A tyrosine near the start of the target's chain marks a mostly helical surface, where leucine, isoleucine and phenylalanine side chains lie among polar and acidic neighbours. The target is bis(5'-nucleosyl)-tetraphosphatase (symmetrical) from Eubacteriales, possibly one domain of it, and its partner is a 63-residue minibinder. Every structure and binding outcome here comes from computation, and nothing has been measured.

Target sequence: MYNEEYIMNSLELIMPEERFRHSVGVAQTAEKLALKYNADPDKARLAGLLHDVARDFDDNEMLARAKKAELQISEFGFAMPILLHGPIGAIMAGEEFGITDQEILNAIALHTVGSEYMSQLDKILFVADKIEPNRKFKNVDIIRQQVEMDLDLALISCFDESIRYALKIGCLLHPTSIKARNELLRVRGSFRK

Starting binder, our first baseline: MRAMTDRDNREFNVVFAYARRLKRRAKGGASRKRFREFLREIVHLGFQLRLRGELHLVARAVA

This is the structural model for those sequences.
Amino acid sequence: MYNEEYIMNSLELIMPEERFRHSVGVAQTAEKLALKYNADPDKARLAGLLHDVARDFDDNEMLARAKKAELQISEFGFAMPILLHGPIGAIMAGEEFGITDQEILNAIALHTVGSEYMSQLDKILFVADKIEPNRKFKNVDIIRQQVEMDLDLALISCFDESIRYALKIGCLLHPTSIKARNELLRVRGSFRK
Amino acid sequence: MRAMTDRDNREFNVVFAYARRLKRRAKGGASRKRFREFLREIVHLGFQLRLRGELHLVARAVA
């Protein structure tokens, strides 16, 4: 059993206030979704608390930490080091906060770009990150309604939102996010032919 | 990682109280960022010392 008081107090000290508030919101949202979708609510809450622990490093620090951890850095990681905060956050969760549960660590690692092979916990954290109560983007309420009925539908909408935003601001589209999104549509048969 | 004892929690709370006092003295902007980095190092040191059974040394020093 993990010491959530230690984790909460540590995060409150080391994160900017808005990041900490978001992290608490994600933890609470992920816990509720885990109860709804028959996943471990304690793991979901911990993953939510810790998912952004590496978020506020600048590019140089992010790349330095990835190199020290011997992470393989793709051309997308070098071009957009912010994407590394998932994998680096997972490493920090283990090293700084004693998380040994691979389901929690994988959910944190995958929350930035997703995967074609997401566990239920991975999906829950990804969606909770987008829809927690402090999030205010245009379509957020649609996704909140979708997740009441269908986790995978909400997840598709989360990927669509990230892709639309990337196109809008002109940043690179990570191919893993596109593959993850397409796999969900393919399995559901919910795409135009 | 072994379960947290009541003494571990009390010792962490002493360290957290010290870190909060330092944070309140920090001003905004670049100073706040440097204090967050320093606070992160304090938290990391506390965790490493707990693994070695030495957390009480930091708690005593900052009390």

Problem. The starting binder has no reliable pose, so we cannot say what V43, in its second helix, touches. Is the V43L variant a stronger binder?

Solution. Yes, it is predicted to be far stronger, and it becomes the baseline. L43 rests against target S10. Leucine's extra reach probably helps the helix settle onto the target.

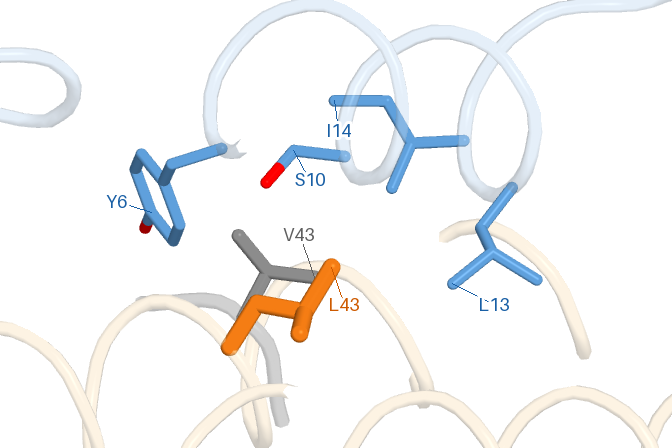
V43L is shown with target Y6, S10, L13 and I14, the old side chain in gray, the new in orange and the target's residues in blue. Dashes in these pictures mark polar contacts in a single prediction; the text counts only contacts that most of the models share.

Problem. Binder A19 in helix 1 and L39 in helix 2 both lean on target L13. Does A19L/L39A help or hurt?

Solution. It helps predicted binding greatly, and we carry both replacements forward. L19 keeps the contact, A39 only grazes target L13 and I14, and binder F35 now reaches L13. Redistributing bulk may improve the fit around that leucine, though neither replacement can be credited alone.

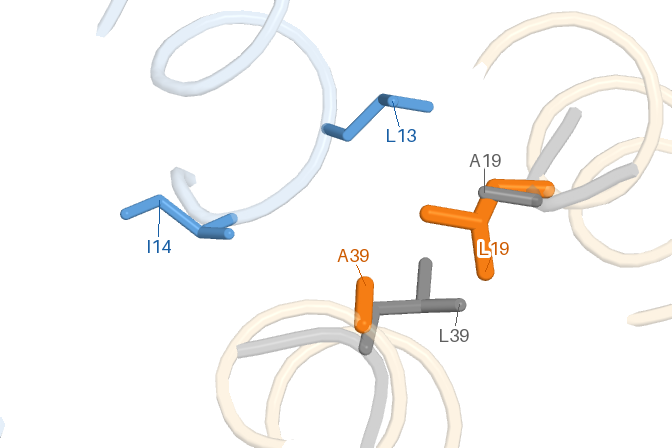
A19L/L39A is shown with target L13 and I14.

Problem. Binder F16, in helix 1, lies against target Y6, N9 and L13, while A39 grazes L13 and I14. Is there any benefit from F16L/A39L?

Solution. None. It is a large predicted liability, so the baseline stays. Both leucines make only faint contact. Binder R20 and K23 gain contacts, but M4, F35 and F47 lose some. Losing the ring, crowding position 39, or both may shift the helices.

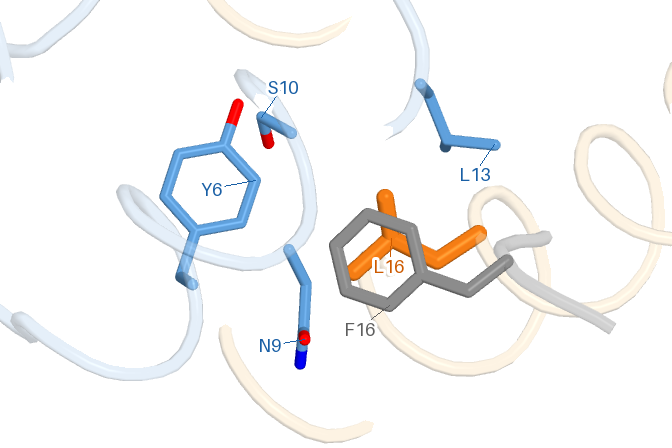
F16L is shown with target Y6, N9, S10 and L13.

Problem. Binder F47, in helix 2, covers target Y6, E96, F97 and G98. What impact does F47L have?

Solution. Predicted binding strength is essentially unaffected, and we keep F47. L47 retains only E96, which binder H44 releases, while binder K23 gains a hydrogen bond to the backbone of target E12. The ring's broad coverage seems dispensable here.

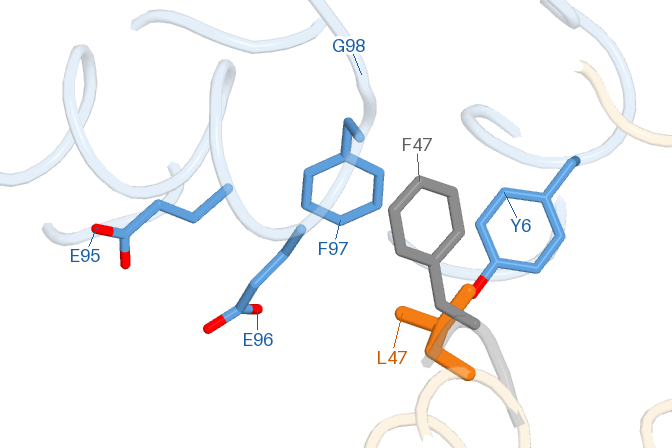
F47L is shown with target Y6, E95, E96, F97 and G98.

Problem. M1, in the binder's opening loop, touches target G98, and F16 meets target Y6, N9 and L13. Does M1N/F16H leave affinity intact?

Solution. Yes, modelled affinity is about the same, and the baseline stands. N1 brushes target G94, G98 and T100. H16 preserves phenylalanine's contacts and hydrogen-bonds to target S10, suggesting that another flat ring can fill this space.

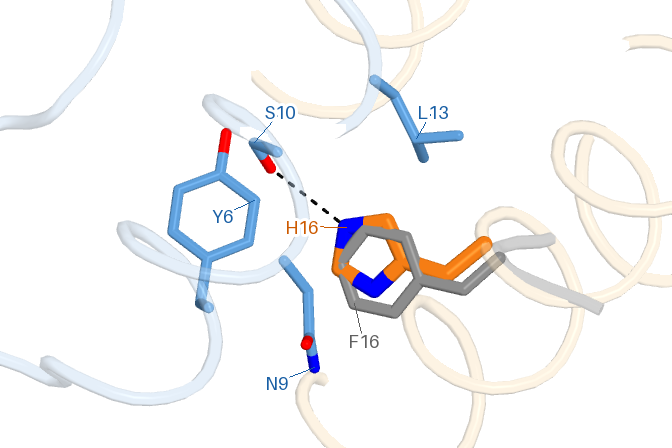
F16H is shown with target Y6, N9, S10 and L13.

Problem. Binder F16 spans target Y6, N9 and L13, and L43 sits on target S10. Is F16S/L43Y deleterious?

Solution. Yes, severely so in the prediction, and we discard it. Y43 spreads over target Y6, S10, L13 and I14, but S16 scarcely reaches N9 and L13. Serine may leave a gap, or tyrosine may be too bulky, and this step cannot separate the two.

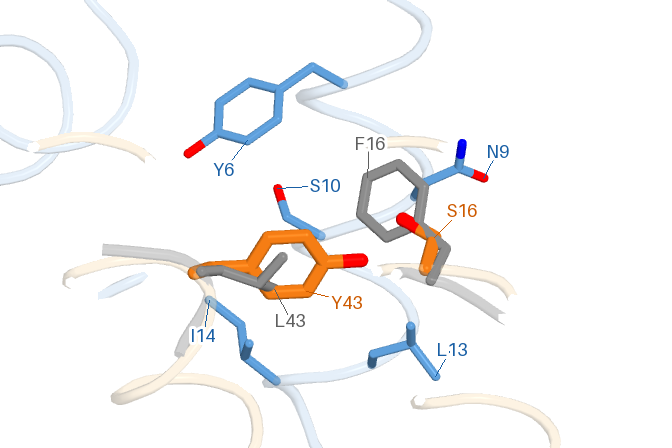
F16S/L43Y is shown with target Y6, N9, S10, L13 and I14.

Problem. F16A alone trims the binder's ring against target Y6, N9 and L13 to a methyl group. Is this variant stronger than the baseline?

Solution. No, it is computed to be far weaker, so F16 stays. A16 merely skims L13. New contacts from binder F12, R40 and L43 apparently cannot replace the surface that the ring buries.

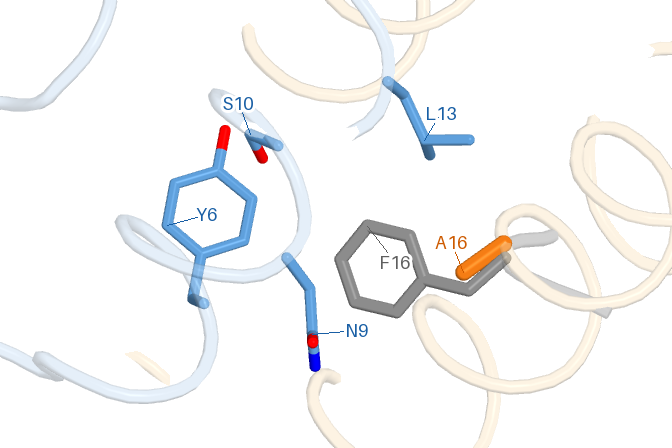
F16A is shown with target Y6, N9, S10 and L13.

Problem. Binder H44, in helix 2, rests on target E96, and F16 on target Y6, N9 and L13. Does F16N/H44Y help or hurt?

Solution. It hurts predicted binding badly and is set aside. Y44 still meets E96, but N16 hardly touches N9 and L13, and binder R20 moves its hydrogen bond to the backbone of target N9. The missing ring is the likelier cause, given F16A, although Y44 may contribute.

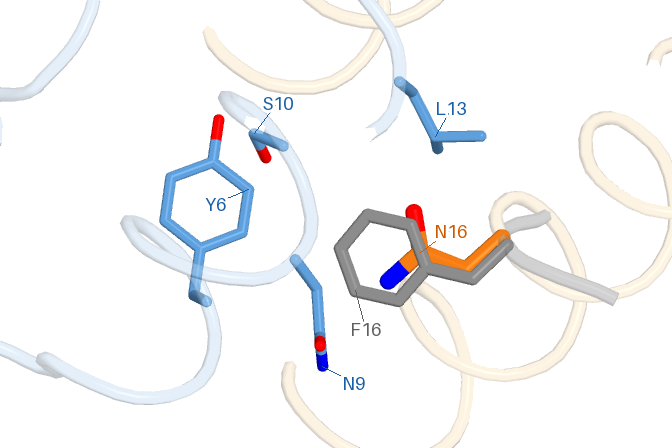
F16N is shown with target Y6, N9, S10 and L13.

Problem. The binder's own N9, in helix 1, hydrogen-bonds to target N3, while V58 in helix 3 has no lasting target contact. Is there any benefit from N9A/V58L?

Solution. No benefit and no harm are predicted, so the baseline holds. Neither new residue engages the target, and binder H44 loses target E96. The hydrogen bond may be worth little because water can satisfy the same groups.

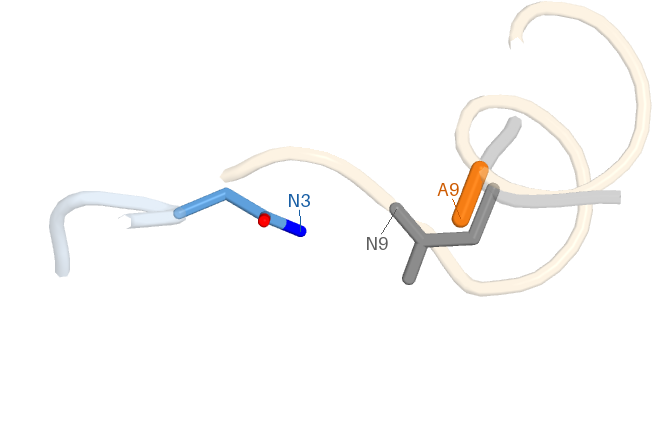
Binder N9A is shown with target N3.

Problem. Binder M1 lies on target G98, and binder N9 bonds to target N3. What does M1E/N9S do to binding strength?

Solution. It is expected to stay about level, and we adopt neither replacement. E1 brushes target G98 and T100, and S9 only just reaches N3. Both original contacts again look peripheral.

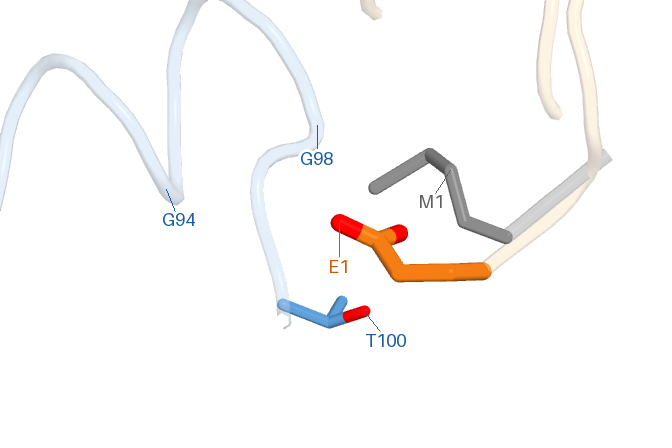
M1E is shown with target G94, G98 and T100.

Problem. Binder F12, in helix 1, presses on target Y6, and R32, in helix 2, grazes target E17. Does F12Y/R32N leave affinity intact?

Solution. No, predicted affinity drops, and the baseline stays. Y12 still meets Y6, but N32 has no steady partner. Binder F47 loses Y6, R40 trades packing against target I14 for a backbone hydrogen bond, and K33 gains a salt bridge to target D58. The new polar contacts may not repay the lost packing, but we cannot single out either replacement.

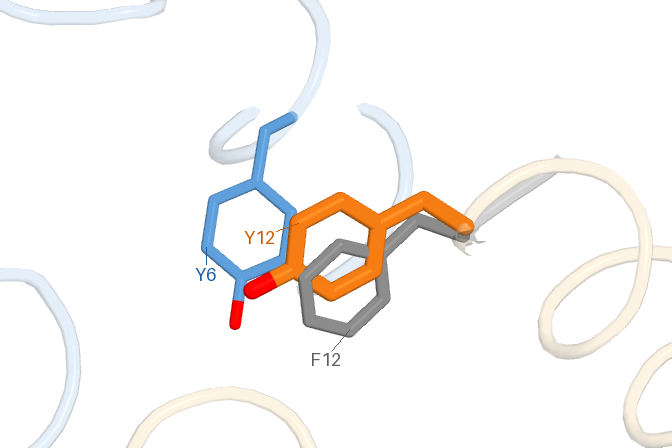
F12Y is shown with target Y6.

Problem. In binder helix 2, H44 touches target E96, and R50 has no steady target contact. Is H44R/R50F deleterious?

Solution. No, it is predicted to be advantageous and becomes the baseline. R44 lies against E96, while F50 stays off the target. Binder L43 gains target L13, and F47 gains target E95. Arginine plausibly suits this acidic patch, but no salt bridge appears, and F50 could act indirectly.

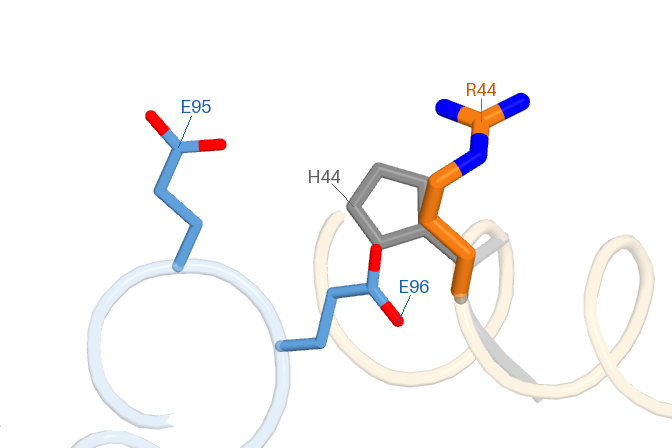
H44R is shown with target E95 and E96.

Problem. Binder A39 lightly touches target L13 and I14. Is the A39I variant a stronger binder than the baseline?

Solution. No, it is modelled as far weaker, and we keep alanine. I39 packs against L13 while binder F35 loses that contact. The branched side chain probably crowds out the ring, and it also favors a helix less than alanine does.

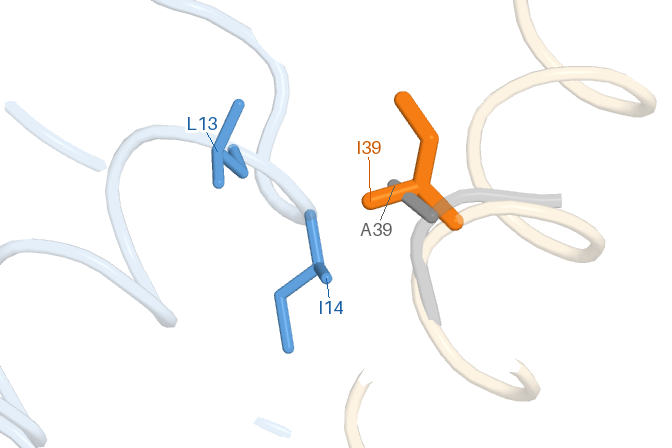
A39I is shown with target L13 and I14.

Problem. In binder helix 1, L19 rests on target L13, and K23 skims target E12 and L13. Does L19Y/K23R help or hurt?

Solution. It hurts computed binding greatly, so the baseline stands. Y19 still meets L13, and R23 forms a salt bridge with E12 and a hydrogen bond to its backbone. These contacts do not explain the loss, though tyrosine might fit poorly in leucine's space.

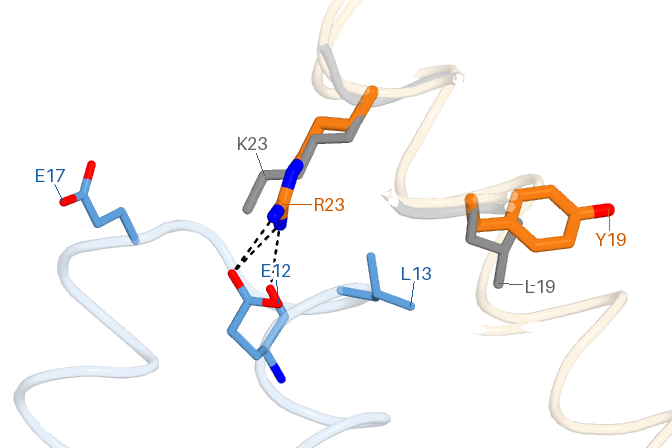
L19Y/K23R is shown with target E12, L13 and E17.

Problem. Binder F16 covers target Y6, N9 and L13, and F47 covers target Y6 and E95 through G98. Is there any benefit from F16R/F47S?

Solution. None. The pair is a major predicted liability and is dropped. R16 retains only L13, and S47 only Y6, with a backbone hydrogen bond. Binder N9 and R20 lose hydrogen bonds, and F35 loses target L13. Removing both rings likely strips away too much nonpolar packing.

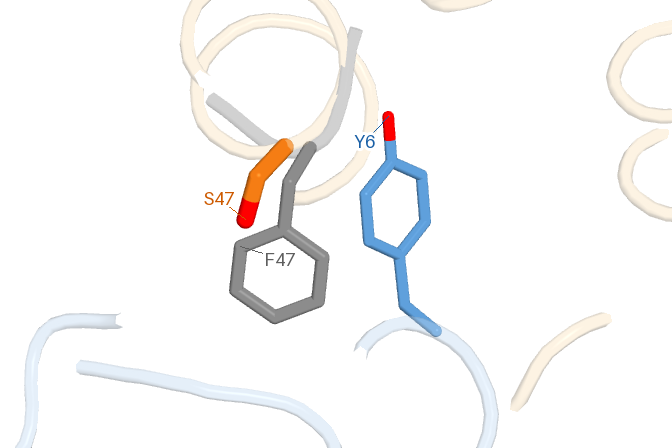
F47S is shown with target Y6, the old binder laid onto the new pose.

Problem. M4, in the binder's opening loop, contacts target N3 and Y6, while V14 in helix 1 has no lasting target contact. What is the impact of M4W/V14E?

Solution. Predicted binding strength is about the same, and the baseline is retained. W4 meets the same partners, and E14 stays clear of the target. Extra bulk at this edge seems to add little.

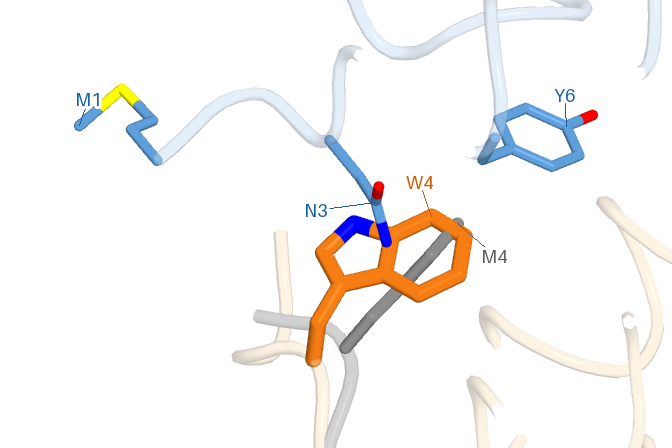
M4W is shown with target M1, N3 and Y6.

The best design overall carries A19L/L39A/V43L/H44R/R50F. It has a confidently modelled interface and is predicted to bind far better than the start.

Final sequence: MRAMTDRDNREFNVVFAYLRRLKRRAKGGASRKRFREFAREILRLGFQLFLRGELHLVARAVA

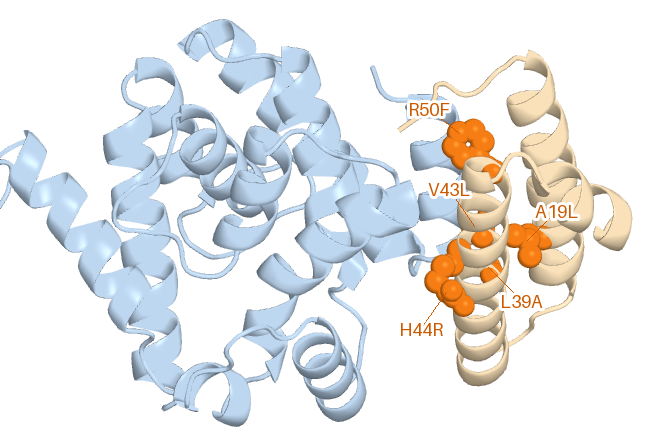
The final complex is shown with the target in pale blue, the binder in pale orange and the side chains that differ from the start as orange spheres.

So what does this target want? The predictions favor close packing along its Y6, N9, S10 and L13. On the binder, that means a flat ring at position 16, with phenylalanine or apparently histidine serving, and leucine rather than valine at 43. Around target L13, they favor binder L19 and F35 together with a small alanine at 39.

Binder F12 and F47 meet target Y6, although leucine is tolerated at 47. Polar side chains line the rim of the model: binder R20 pairs with target N9 and E12, R36 and R40 lie along target I14, and R44 and Q48 meet target E96 and E95, respectively. None of these polar residues is tested alone. Binder positions 1, 4, 9, 14 and 58 tolerate the replacements tried.

The predictions argue most clearly against removing the ring at 16 or placing isoleucine at 39. Tyrosine at 12, 19, 43 or 44 appears only in losing pairs, so it calls for caution rather than a rule. They also warn against trusting an added hydrogen bond or salt bridge to make up for disturbed packing.